Side-chain requirements of a minibinder against a Gimesia protein

A binder to this site must cover hydrophobic side chains while accommodating the charges and exposed backbone that lie among them, on a surface made largely of loops and strands. The target is a carboxypeptidase regulatory-like domain-containing protein from Gimesia, and the binder is a helical minibinder of 82 residues. All structures and changes in binding described here are computed, not measured.

Target sequence: MNARFLILSFLILASGCSGSDLSYDKAAVHGTVTVNGEPLSSGKIRFIPLVDTVSKLTVADIVDGNYEFDAENGPGVGEHRVEIISIRKTGEKVQIPDEPEGTMREVTEQILPAIYNTSSRLTLEVKEGENEGNFDLKMKE

Starting binder sequence: QYYSYYSYPYAYYMYFKNYLEAFEKAYDKAIAANDLEKLKRLAKWAAVQIDQIEEKGNPAYEYFKEMFRYYYDKIKKYLAQQ

Folding the sequences together gives this model.
């Protein structure tokens, strides 16, 4: 790690990596999440950019069926896959391996079907400016 | 380490893993087609992922950062030769 090598390694401008490579158009998004028409009381919504969409993965809390991203922290302009997650405590407790005896952890579970998270096909095309994305999830009774 | 799919560290791990796989396929197609505009977007995409991994600071994502850096540099070199 001599000075010649470090100088060449840090010449990101010579490799074309300028501030413009880290700059991308972000947008505001807001909307609702309902389950069989009822507001989802709490959860998380993830906007996962497709490979041709320049964006970080962005996450917002769902509170009483509402979520929002302001433009500063919002998803990049382009197509996103959307995952919706709601975790509930089951009431059970277990001892976690390698923790002191008597230390108990609450058991949690995902209450939404996999087609809205791990296998989600929900999408939203994020456009410049303000976006509204409403998701009504269906569950068997 | 004890993870579930729904914890933040595991969710980002799976995101970077799955995205890198899709990125590699998109890269191969763009090279084969000499699609320079797609390659420029992929380089920008890789740079954004590197920045997000550094922001998270979790050593578990280091492999993905190294891979995105590899592709970023490879694309920039390729574009400079066109």

Initially, the binder's N-terminal loop rests on target I85 and I87, and helix 1 covers target I48, P49, V51 and L57. Helix 2 follows the target's D52 to L57 loop and, with helix 3, meets target D21. Each candidate carries one substitution and is compared with the template, the best design so far.

The first candidate, Y6S in the binder's loop, is called as making no appreciable difference to predicted binding. The tyrosine lies against target I85, I87, Q110 and N117, whereas serine holds no lasting contact. Binder A47 gains contact with target C17, and the ring appears dispensable.

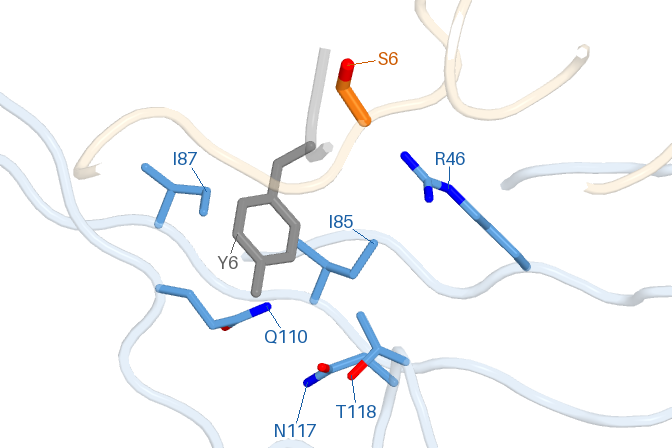
Y6S near target I85, I87, Q110 and N117, with the old side chain gray, the new one orange and target residues blue. Here and below, any dashes link polar atoms that lie close in one sampled model; the text counts only contacts that most of the models share.

With R41H in helix 2, the binder is expected to bind much as before. Histidine keeps the hydrogen bond to the backbone of target D52 and leans on D52 and V54, while binder F23 loses target V51. These changes may offset one another.

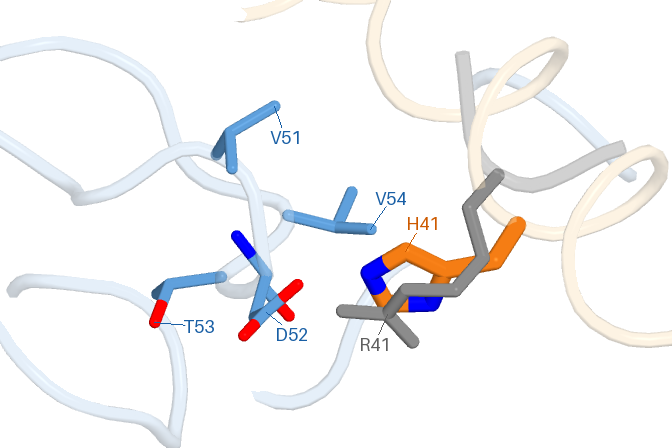
R41H beside target V51 to V54.

Y6W is predicted to leave the binder about as potent as the template. Tryptophan retains the tyrosine's partners and adds target T118, although binder Y5 loses its hydrogen bond to target E83. Side-chain size seems to matter little here.

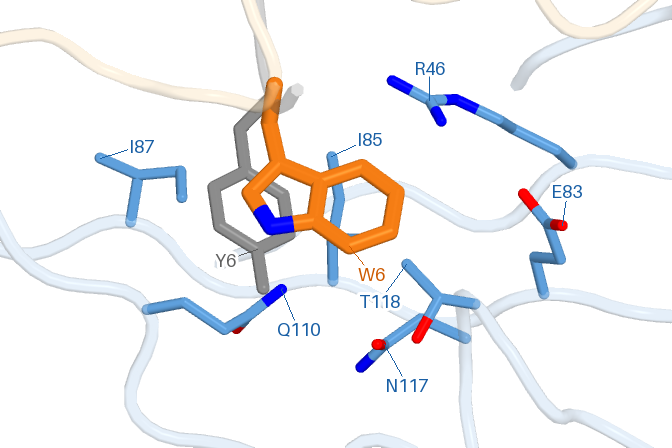
Y6W with target E83, I85, I87 and T118.

In the computational screen, L42E in helix 2 greatly weakens binding. Leucine only grazes target V51, yet the glutamate variant cannot be placed reliably on the target. An acid may be poorly tolerated near target V51 and D52, or may disturb the binder's own packing, but no contacts are available to decide.

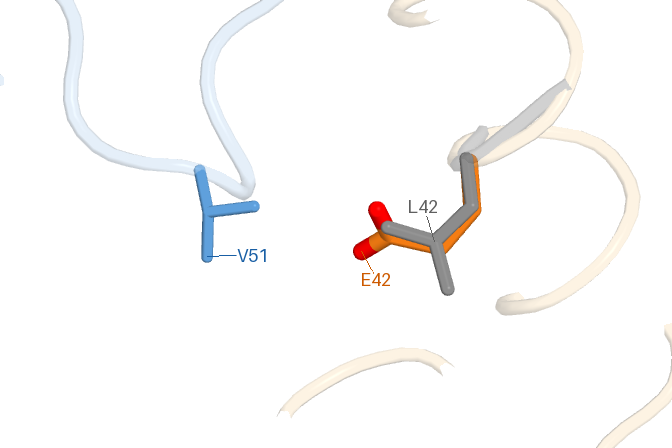
L42E near target V51, with the variant laid onto the template's pose.

For Y8E in helix 1, the predicted consequence for complex formation is a large gain. Tyrosine has no persistent partner, while glutamate just reaches target K44, R46 and V59. Attraction to the two basic residues is a plausible cause, although no salt bridge appears. Binder A11, A22 and A47 also pick up target R46, V51 and C17 respectively, while binder Y5 and F23 lose contacts. This candidate becomes the template.

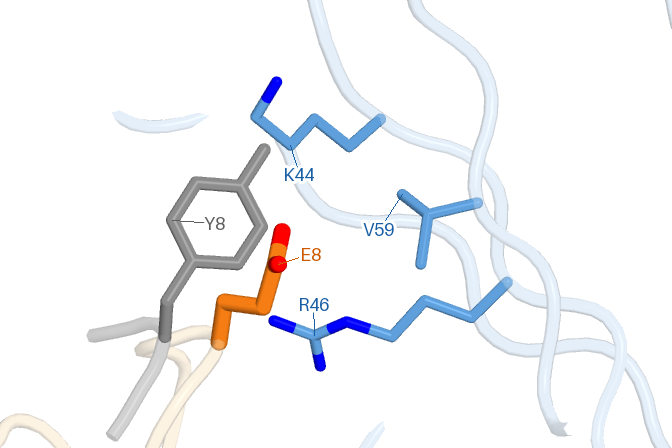
Y8E with target K44, R46 and V59.

The computed call on W45Y in helix 2 is no real difference. Tryptophan covers target V51, D52 and V54 in the new template, and tyrosine covers V51 and T53. One aromatic ring apparently serves about as well as the other.

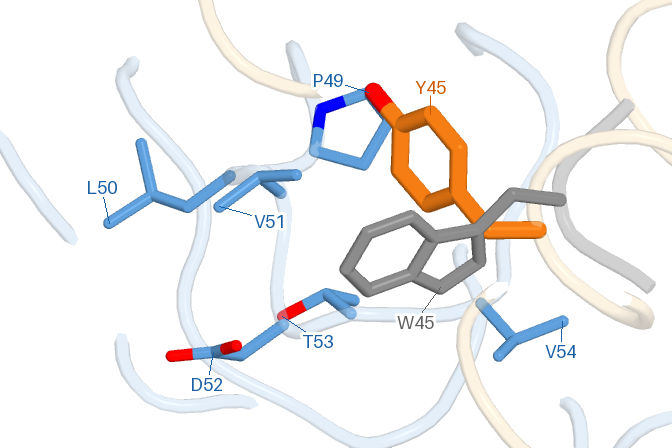
W45Y beside target P49 to V54.

M67E in helix 3 yields a binder modelled to bind essentially no differently. Neither methionine nor glutamate engages the target consistently, which probably explains why the added charge is tolerated.

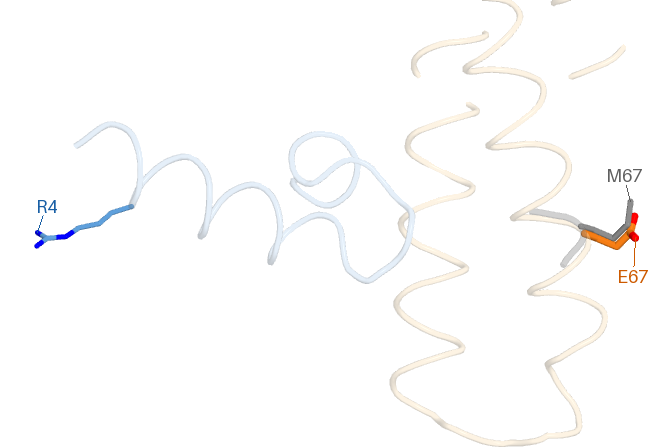
M67E with target R4.

Y2R in the N-terminal loop is predicted to render the binder less potent. A glancing contact with target I96 gives way to equally faint ones with T90, E92 and E109. Binder W45 gains a hydrogen bond to the backbone of target T53, but binder Y6 loses its backbone hydrogen bond to target R46 and its packing against Q110 and T118. Arginine may draw the loop toward the acids without pairing firmly with them.

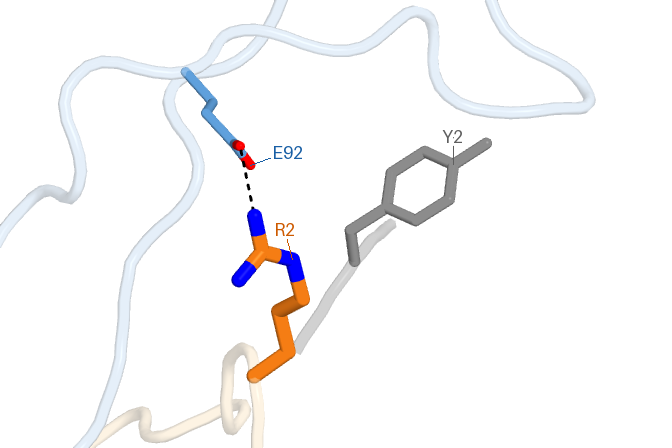
Y2R near target E92, with the old binder laid onto the new pose.

The screen predicts that E66I in helix 3 leaves binding about unchanged. Neither residue maintains contact with the target, so the hydrophobic replacement presumably finds nothing to bury against.

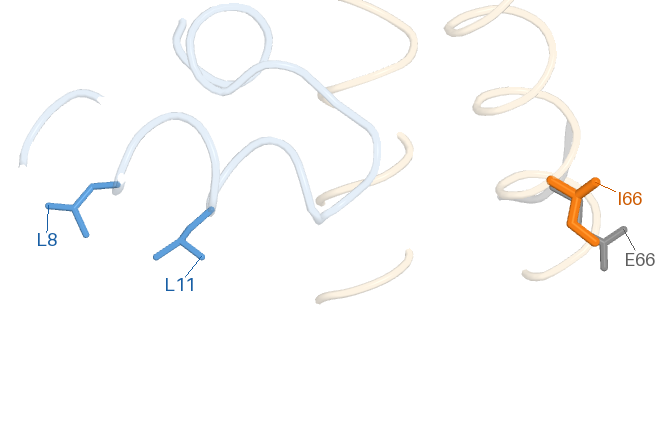
E66I with target L8 and L11.

A47Y in helix 2 brings a predicted loss in complex formation. Alanine fits against target C17 and D21, whereas tyrosine meets D21 and L22. Binder Y72 loses its hydrogen bond to the backbone of target S18, and binder A11 leaves target R46. The ring seems too large for the space beside the target's loop.

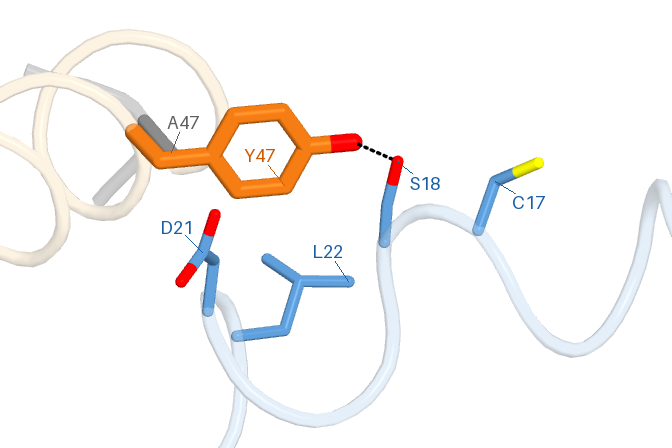
A47Y with target C17, S18, D21 and L22.

For Y70R in helix 3, the call is little change in predicted affinity. Neither side chain has a stable target partner, and the loss of contact between binder A22 and target V51 carries no evident cost.

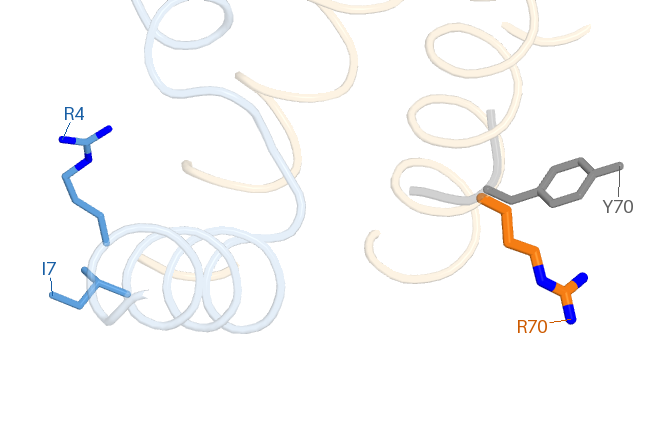
Y70R with target R4 and I7.

With Y70T, the binder is expected to hold the target about as well as the template does. Threonine also stays clear of the interface, suggesting that binding depends little on size or charge at this position.

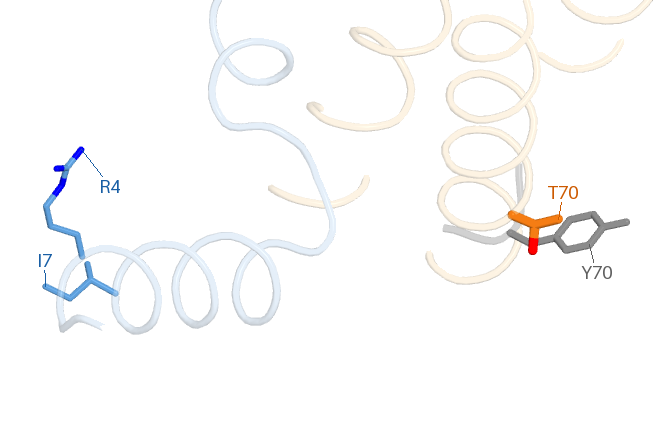
Y70T with target R4 and I7.

A47W is predicted to make the binder less potent than the template. Like tyrosine, tryptophan exchanges target C17 for L22. Binder Y72 loses its hold on target C17 and S18, and binder K76 its salt bridge to target D21. Both aromatic substitutions thus point to crowding that displaces neighbouring contacts.

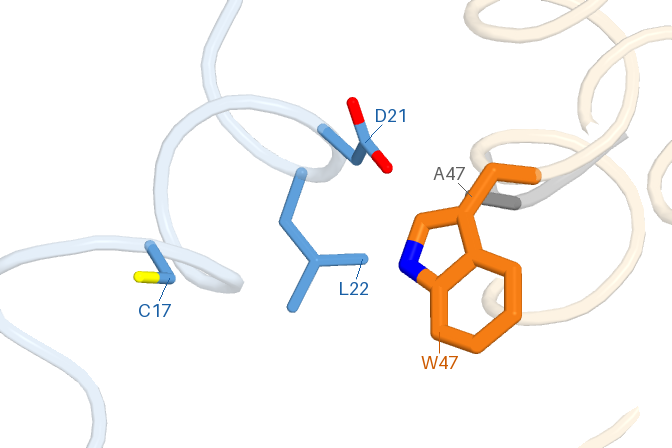
A47W with target C17, D21 and L22.

In the computed comparison, W45V strengthens binding. Valine touches only target V54, giving up V51 and D52, but binder F23 and A26 now settle against V51 and binder K38 against D52. Binder Y6 and A11 lose contacts with target R46. Since tyrosine gives no such benefit, a compact side chain may let the helices seat better around this loop. W45V joins Y8E in the template.

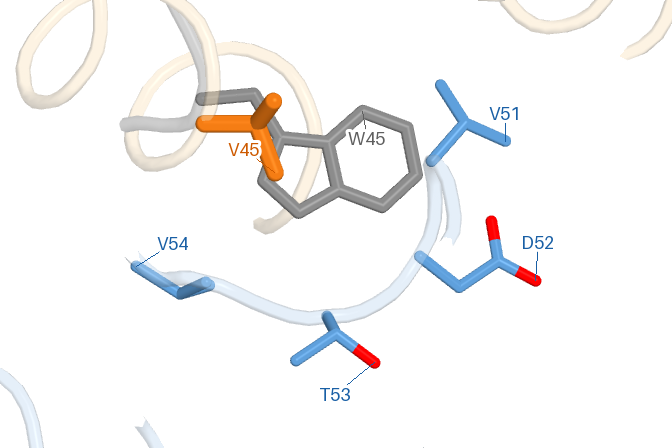
W45V beside target V51 to V54.

L42H has little predicted consequence for complex formation. Histidine trades leucine's light touch on target V51 for a hydrogen bond to D52, whose backbone also bonds to binder R41. Against this, binder F23 loses target V51 and binder K44 its hydrogen bond to target S23. The contrast with glutamate suggests that negative charge, more than polarity, is the difficulty here, though the templates differ.

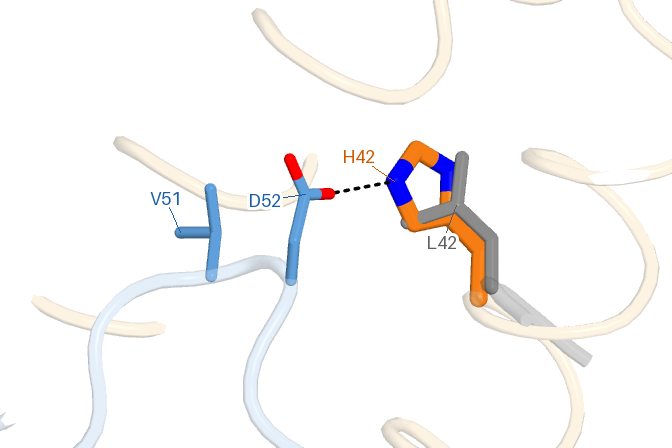
L42H with target V51 and D52.

The computed call for K76Y in helix 3 is about even. The salt bridge to target D21 becomes a hydrogen bond to the same residue, so a neutral donor appears sufficient.

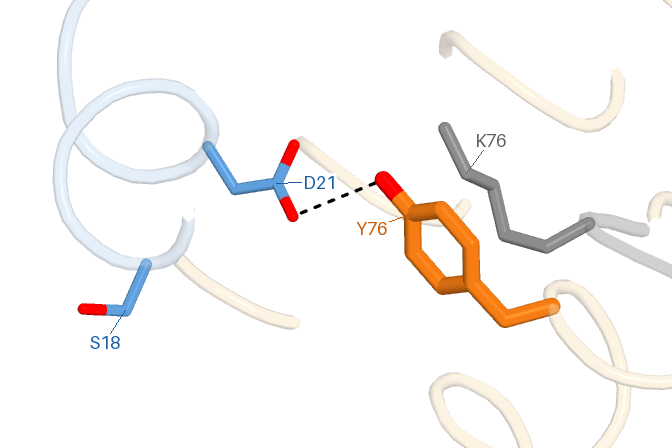
K76Y with target S18 and D21.

R69Y, also in helix 3, gives a binder expected to bind much like the template. Arginine merely brushes target G16, while tyrosine hydrogen-bonds to its backbone and lies against G16 and C17. The contacts do not explain the absence of a gain.

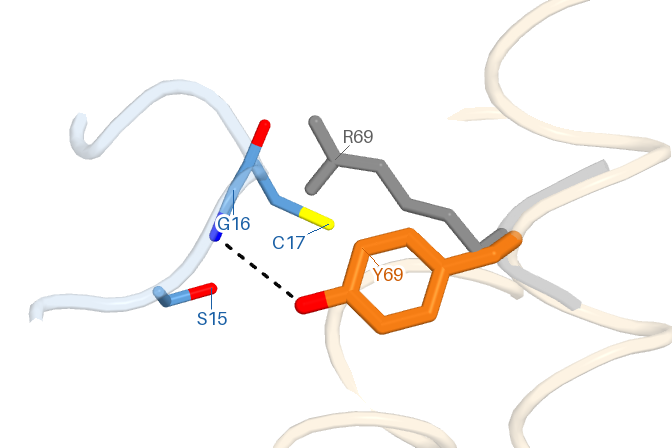
R69Y with target S15, G16 and C17.

E55D in helix 2 is predicted to leave the binder about equally potent. The shorter acid keeps the salt bridge to target K56, which may be all this position requires. Binder R41 gains a hydrogen bond to the target backbone at D52, as binder K44 loses one at target S23.

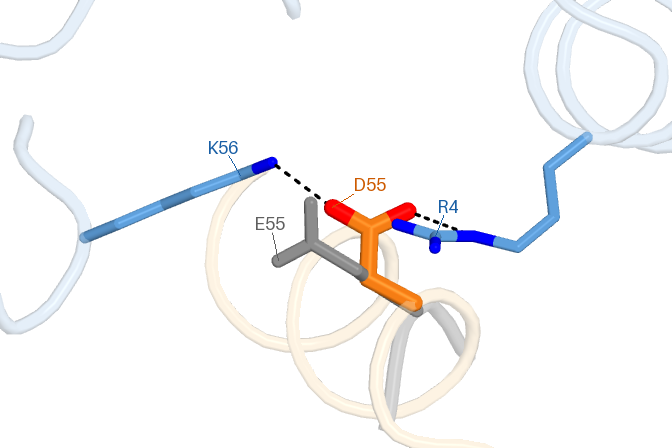
E55D with target R4 and K56.

The best design overall carries Y8E and W45V. It is predicted to bind far better than the start, and its interface is modelled with confidence.

Final binder sequence: QYYSYYSEPYAYYMYFKNYLEAFEKAYDKAIAANDLEKLKRLAKVAAVQIDQIEEKGNPAYEYFKEMFRYYYDKIKKYLAQQ

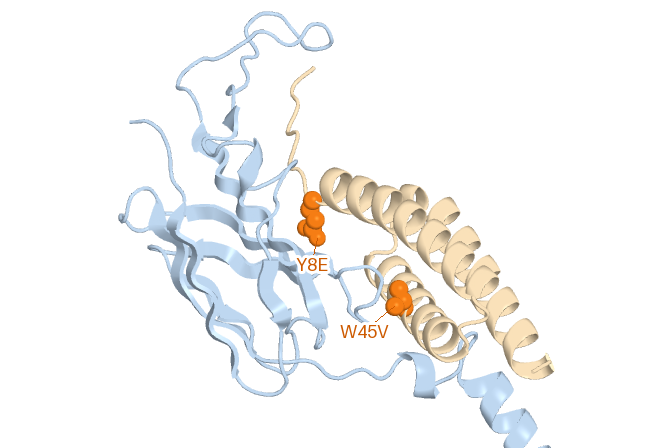
The final complex, with the target pale blue, the binder pale orange and the side chains from Y8E and W45V as orange spheres.

The predictions favor a binder that covers the target's nonpolar patch at I48 to V51 and L57, using Y12, Y15, Y19, F23 and A26 of helix 1. On helix 2, V48 rests against target Y24, S55 and K56, while K44, Q49 and Q52 hydrogen-bond to the target backbone. Acids at binder positions 51 and 55 pair with target K56, and donors at 72 and 76 meet target D21. Of these positions only 55 and 76 are varied, so the other roles are inferred from the modelled structure.

Around that framework, the predictions favor glutamate at binder position 8, facing target K44 and R46, a compact valine at 45 and a small alanine at 47. They disfavor glutamate at 42, aromatic bulk at 47 and arginine at 2. Extra contacts at positions 6 or 69 bring no clear predicted advantage, which suggests that this target rewards suitable charge and fit more than added side-chain surface.